# Nanobody variants against the addiction module toxin RelE

The target was the addiction module toxin RelE from Alphaproteobacteria.

Target sequence: MKIVRTKRYLKDLKRIRATEAEADAIDQAIAAMPEAGDVIEGLRGVRKIRFALRNKGKSGGGRAIYLLMIGDDLAILLTAYAKNEKSDLTPADRKAILAVLKELSDD

Starting nanobody, numbered sequentially: QLQLVESGGGLVQAGGSMRLSCAASGTAKIVWVGWHRQAPGKQRELVAKISSGRTSYDDSVKGRFTISRDNTKNTVYLQMNSLKVEDTAVYYCAAFDPYTLQWGYWGQGTQVTVSS

Co-folded model of the target and the binder:
């Protein structure tokens, strides 16, 4: 399974201060079980996976948002956030993701 | 890091057929390779795209155009049948870049002219 970290995903990891070990653990979790993340309703199969984010204290945790393209043996990491900065994707986040999915989906 | 070179354009009569080729070289990771076209005075539009497992077409070309890939030659083709004058455009090969989530790699284009 090829894992691609997008430019936005890398900026998000830096913003939430995820370590390289935490970032690698996300990649490994997806590679080991690509369908482990929960499908997000209304985002055409985009998935959310939880990960540990220890610099945010015990109540902290992170979410990584990814698109799985099984036919291409590929996972695309779209965005990440800390649980304490937002509880879910914003409407702007959803709109941006849907725009990308339109380029990647059939009519 | 990815180069795309189009070929196969030219002049064809309406109702005719033509095959465009896009040779790709380089090391960039790609998701989709696609054909875009730009008619005079119009914006560039996506006509067809292909990945390893999927194809997609604009409604204006469904049933007439076929996109295909030869992985041994790292080449993508656009077979255009039942050509119409409205298909006259510069055709560009492009590759989608998953890092930026944009069509990030473009060829120089090949002219297709359909005469009545």

Every structure and outcome here reflects a computed view of the interface, and none was measured in a laboratory.

## p.Lys49Glu + p.Ser56Lys

In CDR2 of the starting nanobody, the first reference, Lys49 hydrogen-bonded to the backbone of target Lys102 and Glu103, while Ser56 grazed target Ser105, Asp106 and Asp107. Predicted binding was weaker, and the variant could not be placed reliably. Glutamate cannot replace lysine as a donor to backbone carbonyls, a plausible cause, although neither edit was isolated.

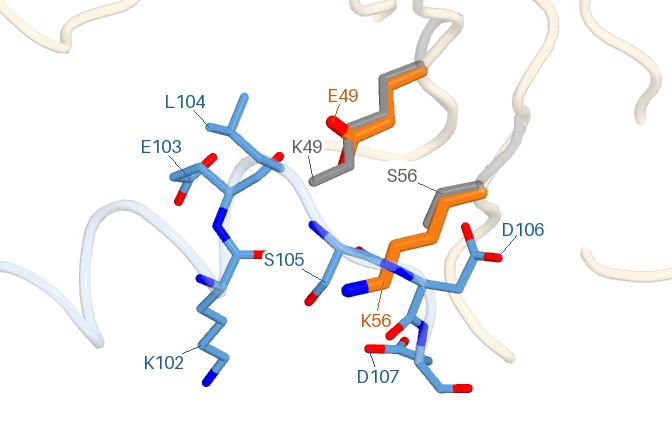
The p.Lys49Glu + p.Ser56Lys variant laid onto the earlier pose, with old side chains gray, new ones orange and target Lys102 through Asp107 blue. Throughout, dashed lines are the polar contacts of just the one model drawn; the text goes by what most predictions agree on, which may be fewer bonds.

## p.Trp32Ala

Trp32 in CDR1 lay against the target's helical Leu104. The edit was computed to be favorable, and this variant became the reference. Ala32 hardly reached Leu104, but binder Lys29 now packed against target Asp72 and hydrogen-bonded to its backbone. Removing the bulky indole may have let the loop settle closer.

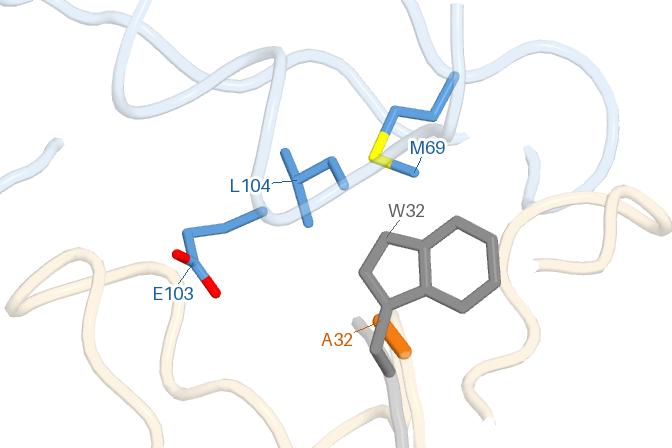
The p.Trp32Ala edit beside target Met69, Glu103 and Leu104.

## p.Leu101Tyr

Leu101 in CDR3 nestled among target Thr6, Leu78 and Val100. With tyrosine, predicted binding was much weaker. No dependable pose emerged, perhaps because this largely nonpolar site could not accommodate a phenol ring.

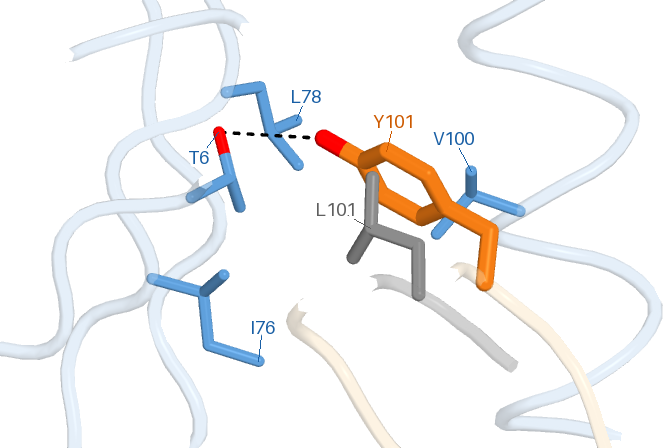
The p.Leu101Tyr edit among target Thr6, Ile76, Leu78 and Val100.

## p.Tyr99Asn

Tyr99 in CDR3 rested on target Thr6, Lys7 and Leu10 and shared a backbone-to-backbone hydrogen bond with Lys7. The modelled interface deteriorated sharply, leaving the binder's position uncertain. Small, polar asparagine probably could not replace the ring's broad packing surface.

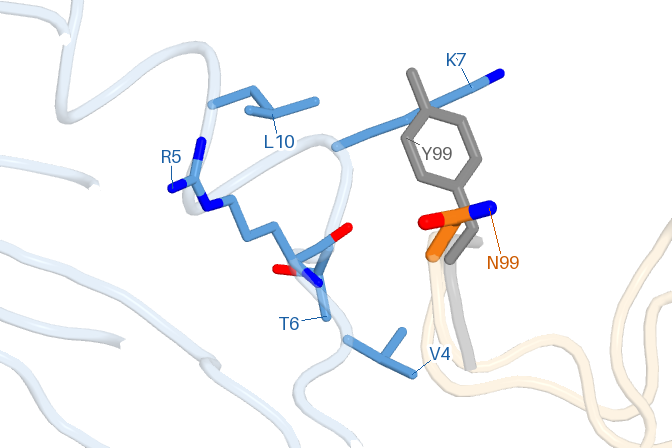
The p.Tyr99Asn edit near target Thr6, Lys7 and Leu10.

## p.Phe96Leu + p.Tyr99Phe

In CDR3, Phe96 touched target Glu103 and Leu104, while Tyr99 covered target Thr6, Lys7 and Leu10. The pair was computed to be strongly unfavorable and gave no reliable complex. Losing the ring at 96 or the hydroxyl at 99 could have contributed.

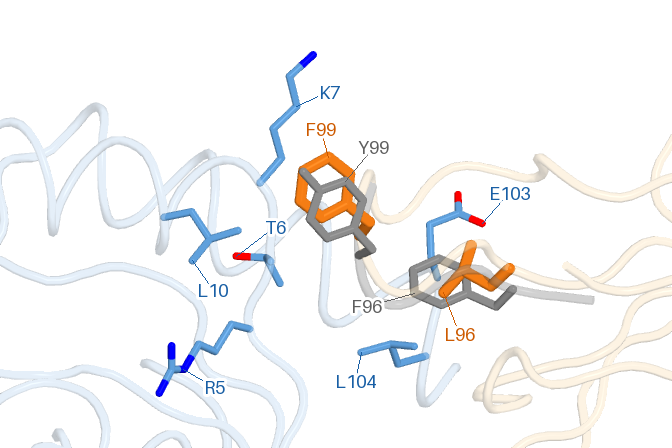
The p.Phe96Leu + p.Tyr99Phe edits with target Thr6, Lys7, Leu10, Glu103 and Leu104.

## p.Lys29Asn + p.Leu101Phe

Lys29 in CDR1 contacted target Lys2 and Asp72, and binder Leu101 met target Thr6, Leu78 and Val100. This variant was predicted to bind far more weakly. Its pose was unresolved, but the earlier tyrosine result suggested ring bulk at 101 as a cause, without excluding an effect of Asn29.

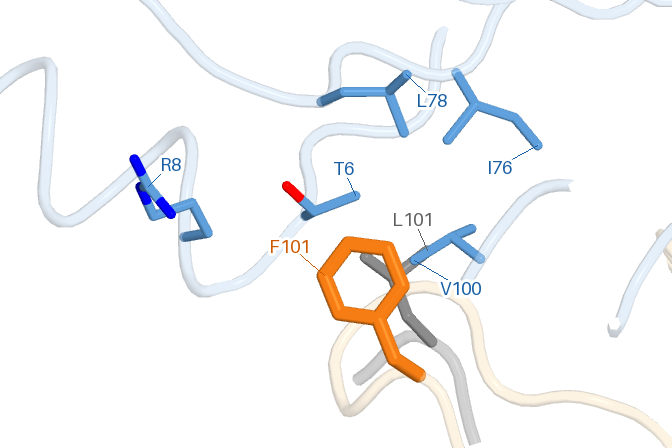
The p.Leu101Phe edit near target Thr6, Leu78 and Val100.

## p.Lys29Glu

Binder Lys29 lay against target Lys2 and Asp72, hydrogen-bonding to the latter's backbone. Reversing its charge left predicted binding about the same, and the reference stood. Glu29 formed a salt bridge with Lys2 and touched target Leu74, possibly offsetting the lost Asp72 contacts.

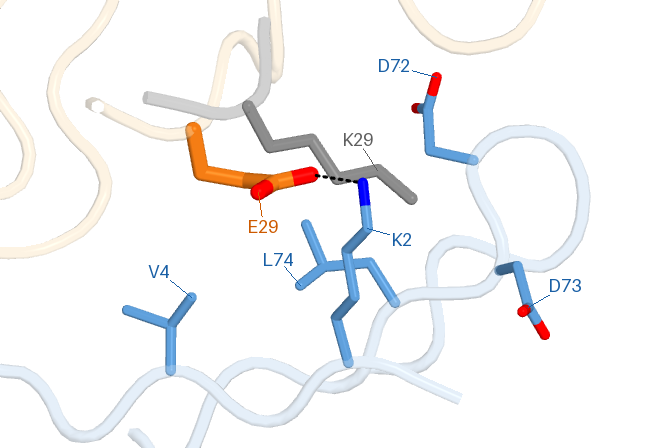
The p.Lys29Glu edit beside target Lys2, Asp72 and Leu74.

## p.Ser51Tyr

Ser51 in CDR2 hydrogen-bonded to the backbone of target Leu104. Tyrosine was computed to be highly unfavorable. No binding geometry could be trusted, and the likeliest explanation was too little room for a ring.

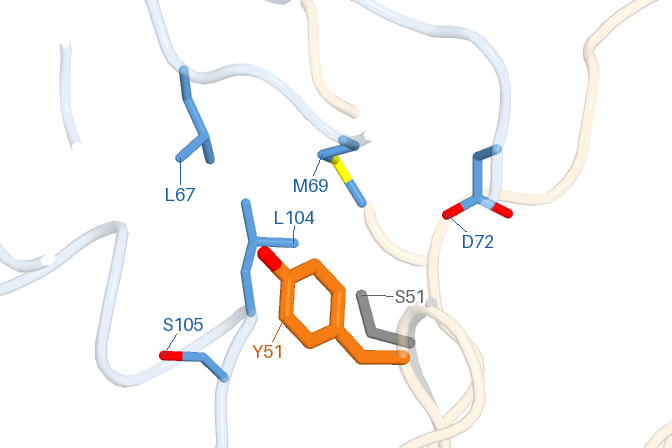
The p.Ser51Tyr edit near target Met69, Asp72 and Leu104.

## p.Arg54Gln + p.Leu101Tyr

Arg54 in CDR2 only brushed target Ser105 and Asp107 in the reference, whereas binder Leu101 sat against target Thr6, Leu78 and Val100. Predicted binding was far weaker, with no settled pose. Tyr101 alone had behaved similarly, so the result said little about Gln54.

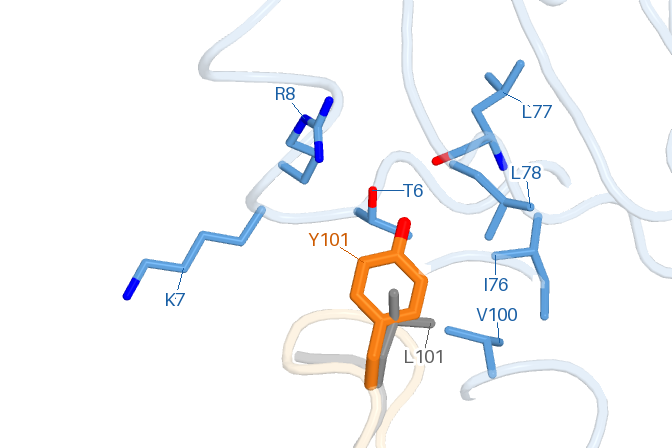
The p.Leu101Tyr edit laid onto the earlier pose, near target Thr6, Leu78 and Val100.

## p.Lys49His

Binder Lys49 donated hydrogen bonds to the backbone of target Lys102 and Glu103, near the end of a helix. The modelled interface deteriorated severely, and the binder could not be positioned with confidence. Histidine, shorter and mostly neutral, probably lacked the reach and charge that suit such carbonyls.

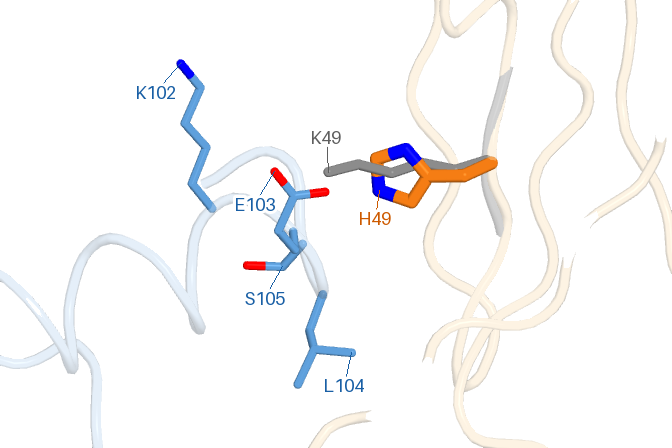
The p.Lys49His variant laid onto the earlier pose, beside target Lys102 through Ser105.

## p.Ser51Val

The serine at binder position 51 made a hydrogen bond to the backbone of target Leu104. The valine variant was predicted to bind much more tightly and became the reference. Val51 packed against Leu104, and binder Val31 gained contact with target Asp72. A compact hydrophobic group apparently suited this site better than either a hydroxyl or a large ring.

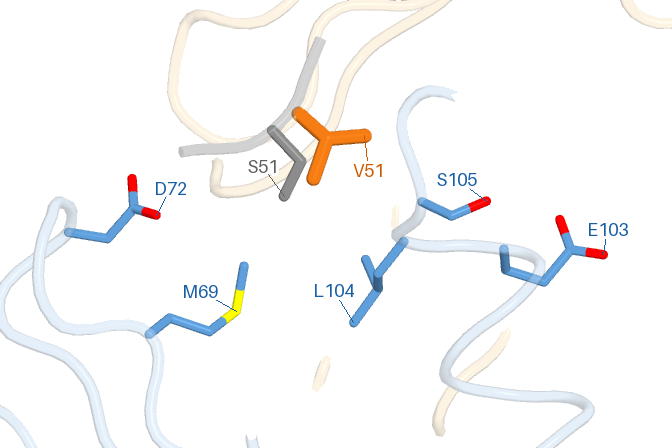
The p.Ser51Val edit with target Met69, Asp72 and Leu104.

## p.Lys29Ile + p.Pro98Leu

Binder Lys29 touched target Asp72 and bonded to its backbone, while Pro98 in CDR3 lay on the target's strand residues Val4 and Ile76. The modelled interface improved, and both edits entered the reference. Ile29 leaned on target Lys2, and Leu98 kept proline's partners. Leucine may have filled that nonpolar patch better, but neither edit could be credited alone.

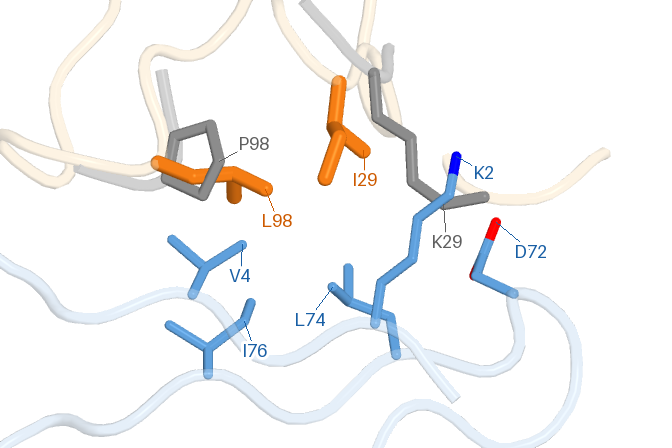
The p.Lys29Ile + p.Pro98Leu edits with target Lys2, Val4, Asp72 and Ile76.

## p.Trp103Asn

Trp103 in CDR3 hydrogen-bonded to target Glu103. Predicted binding was much weaker with asparagine, which scarcely reached that glutamate. Binder Lys49 lost its bond to target Lys102, and binder Leu98 lost target Val4, although binder Arg54 and Phe96 gained contacts. The indole may therefore have both donated a hydrogen bond and steadied the pose.

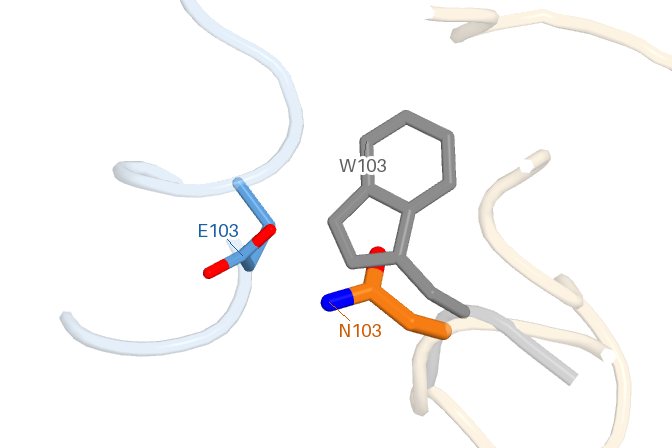
The p.Trp103Asn edit beside target Glu103.

## p.Ile30Val + p.Gln102Glu

Neither Ile30 in CDR1 nor Gln102 in CDR3 touched the target consistently. The edits were computed to be roughly neutral and were not kept. The new side chains also made no lasting contact, which probably explained the tolerance.

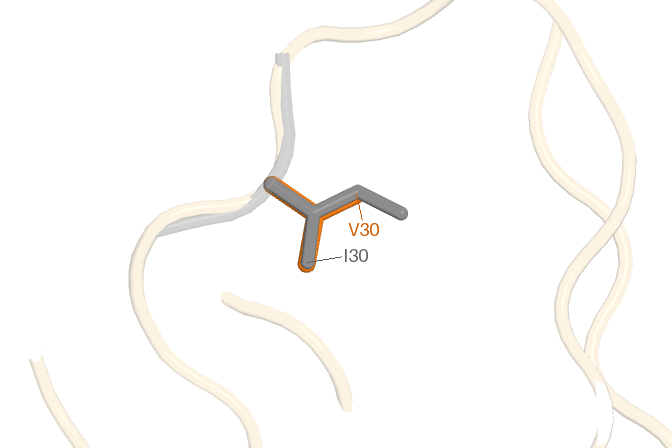
The p.Ile30Val edit, with no target residue close enough to draw.

## p.Ile29Tyr

Binder Ile29 rested against target Lys2. Predicted binding barely changed, so the reference retained isoleucine. Tyr29 kept that contact, hydrogen-bonded to target Asp72 and joined binder Val31 and Leu98 against target Leu74, while binder Arg54 formed a salt bridge with target Asp106. Why these additions brought no benefit was unclear.

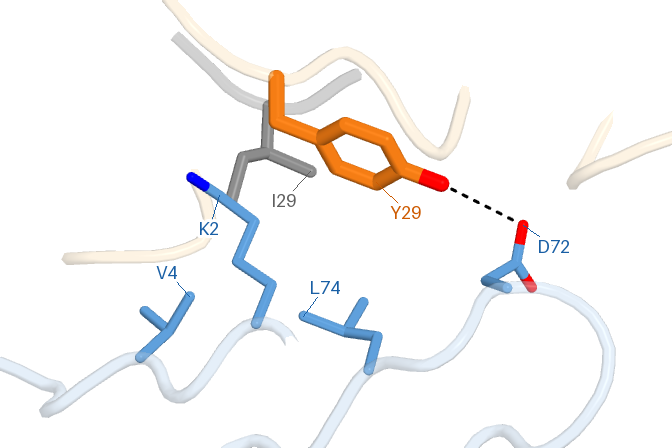
The p.Ile29Tyr edit near target Lys2, Asp72 and Leu74.

## p.Ile30Thr + p.Val33Met

Ile30 and Val33 in CDR1 had no stable target partners. The modelled interface was about as good as before, and the reference remained. Binder Val31 picked up target Leu74, but neither new residue engaged the target steadily, suggesting that these positions contributed little directly.

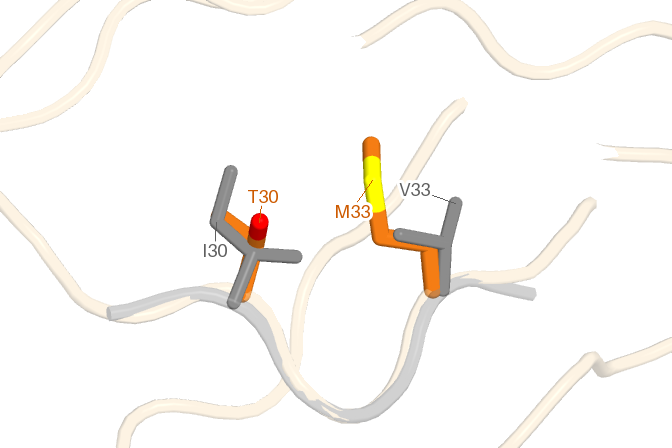
The p.Ile30Thr + p.Val33Met edits, with no target residue near enough to show.

## p.Ser52Val + p.Tyr99Phe

Ser52 in CDR2 hydrogen-bonded to target Asp72, and binder Tyr99 lay across target Thr6, Lys7 and Leu10. The variant was predicted to bind more weakly. Phe99 preserved tyrosine's contacts, whereas Val52 touched Asp72 without a hydrogen bond. Binder Val31 and Leu98 lost target Met69 and Ile76, respectively. The missing serine hydroxyl was a plausible cause, though the edits were not separated.

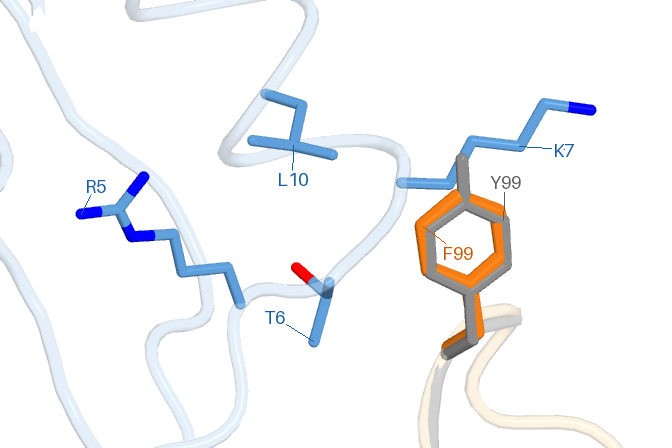
The p.Tyr99Phe edit with target Arg5, Thr6, Lys7 and Leu10.

## p.Leu101Tyr in the updated reference

Binder Leu101 still sat among target Thr6, Leu78 and Val100. Tyrosine was again computed to be strongly unfavorable. It left Thr6, hydrogen-bonded to the Leu78 backbone and met target Ala96 and Val100. Binder Tyr99 lost target Leu10, although binder Arg54 gained a salt bridge. The ring seemed to fit only by shifting the binder.

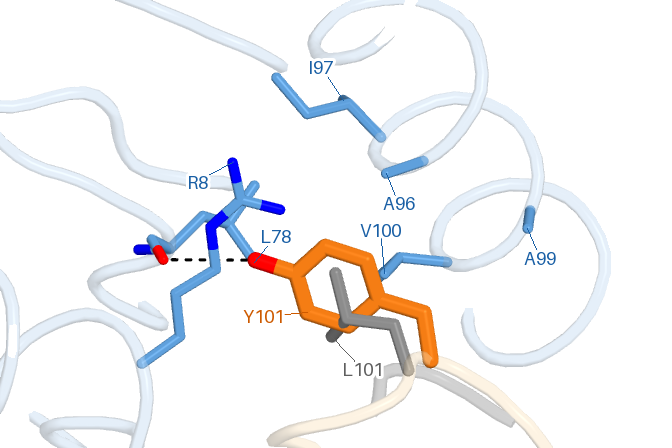
The p.Leu101Tyr edit, with the old binder laid onto the new pose, near target Leu78, Ala96 and Val100.

## p.Ser52Leu + p.Trp103Tyr

Binder Ser52 and Trp103 hydrogen-bonded to target Asp72 and Glu103, respectively. The modelled interface deteriorated greatly. Leu52 pressed against target Met69 and Asp72, binder Val31 lost Met69, and Tyr103 only grazed the glutamate. Losing both hydrogen bonds probably mattered, but each edit's share was unknown.

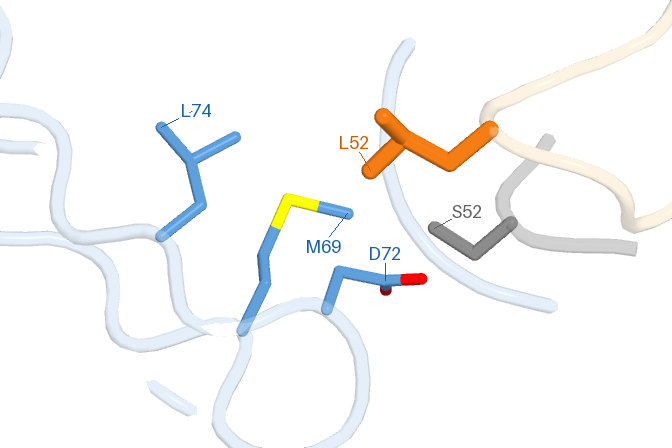
The p.Ser52Leu edit beside target Met69, Asp72 and Leu74.

## The final design

The best variant carried p.Lys29Ile + p.Trp32Ala + p.Ser51Val + p.Pro98Leu and was predicted to bind far more tightly than the starting nanobody.

Final sequence: QLQLVESGGGLVQAGGSMRLSCAASGTAIIVAVGWHRQAPGKQRELVAKIVSGRTSYDDSVKGRFTISRDNTKNTVYLQMNSLKVEDTAVYYCAAFDLYTLQWGYWGQGTQVTVSS

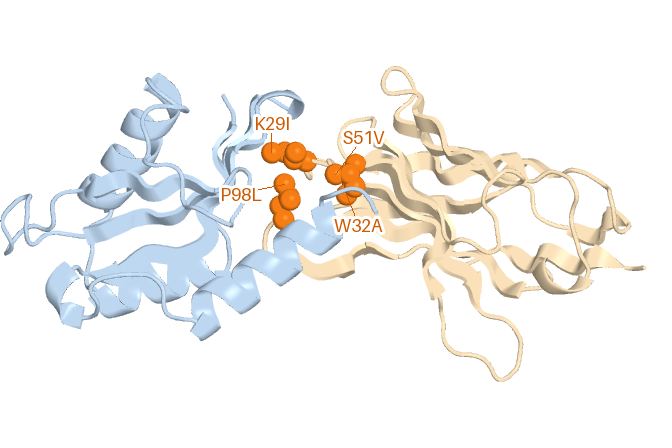
The final complex, with the target pale blue, the binder pale orange and side chains differing from the start as orange spheres.

## What this target wants from a binder

The predictions favored a CDR3 with fitted hydrophobic packing: Phe96 on target Glu103 and Leu104, Leu98 on target Val4 and Ile76, Tyr99 across target Thr6, Lys7 and Leu10, and Leu101 among target Thr6, Leu78 and Val100. Near target Leu104, they preferred compact nonpolar side chains, alanine at binder position 32 and valine at 51.

Hydrogen-bond donors completed the modelled interface: binder Lys49 to the backbone at the target's helix end, Trp103 to target Glu103 and, on less direct evidence, Ser52 to target Asp72. Binder position 29 accepted varied chemistry, and positions 30, 33 and 102 tolerated the edits tried.

The predictions disfavored aromatic rings at binder positions 51 and 101, and shorter replacements for Lys49, Tyr99 or Trp103. Extra contacts alone did not ensure stronger predicted binding.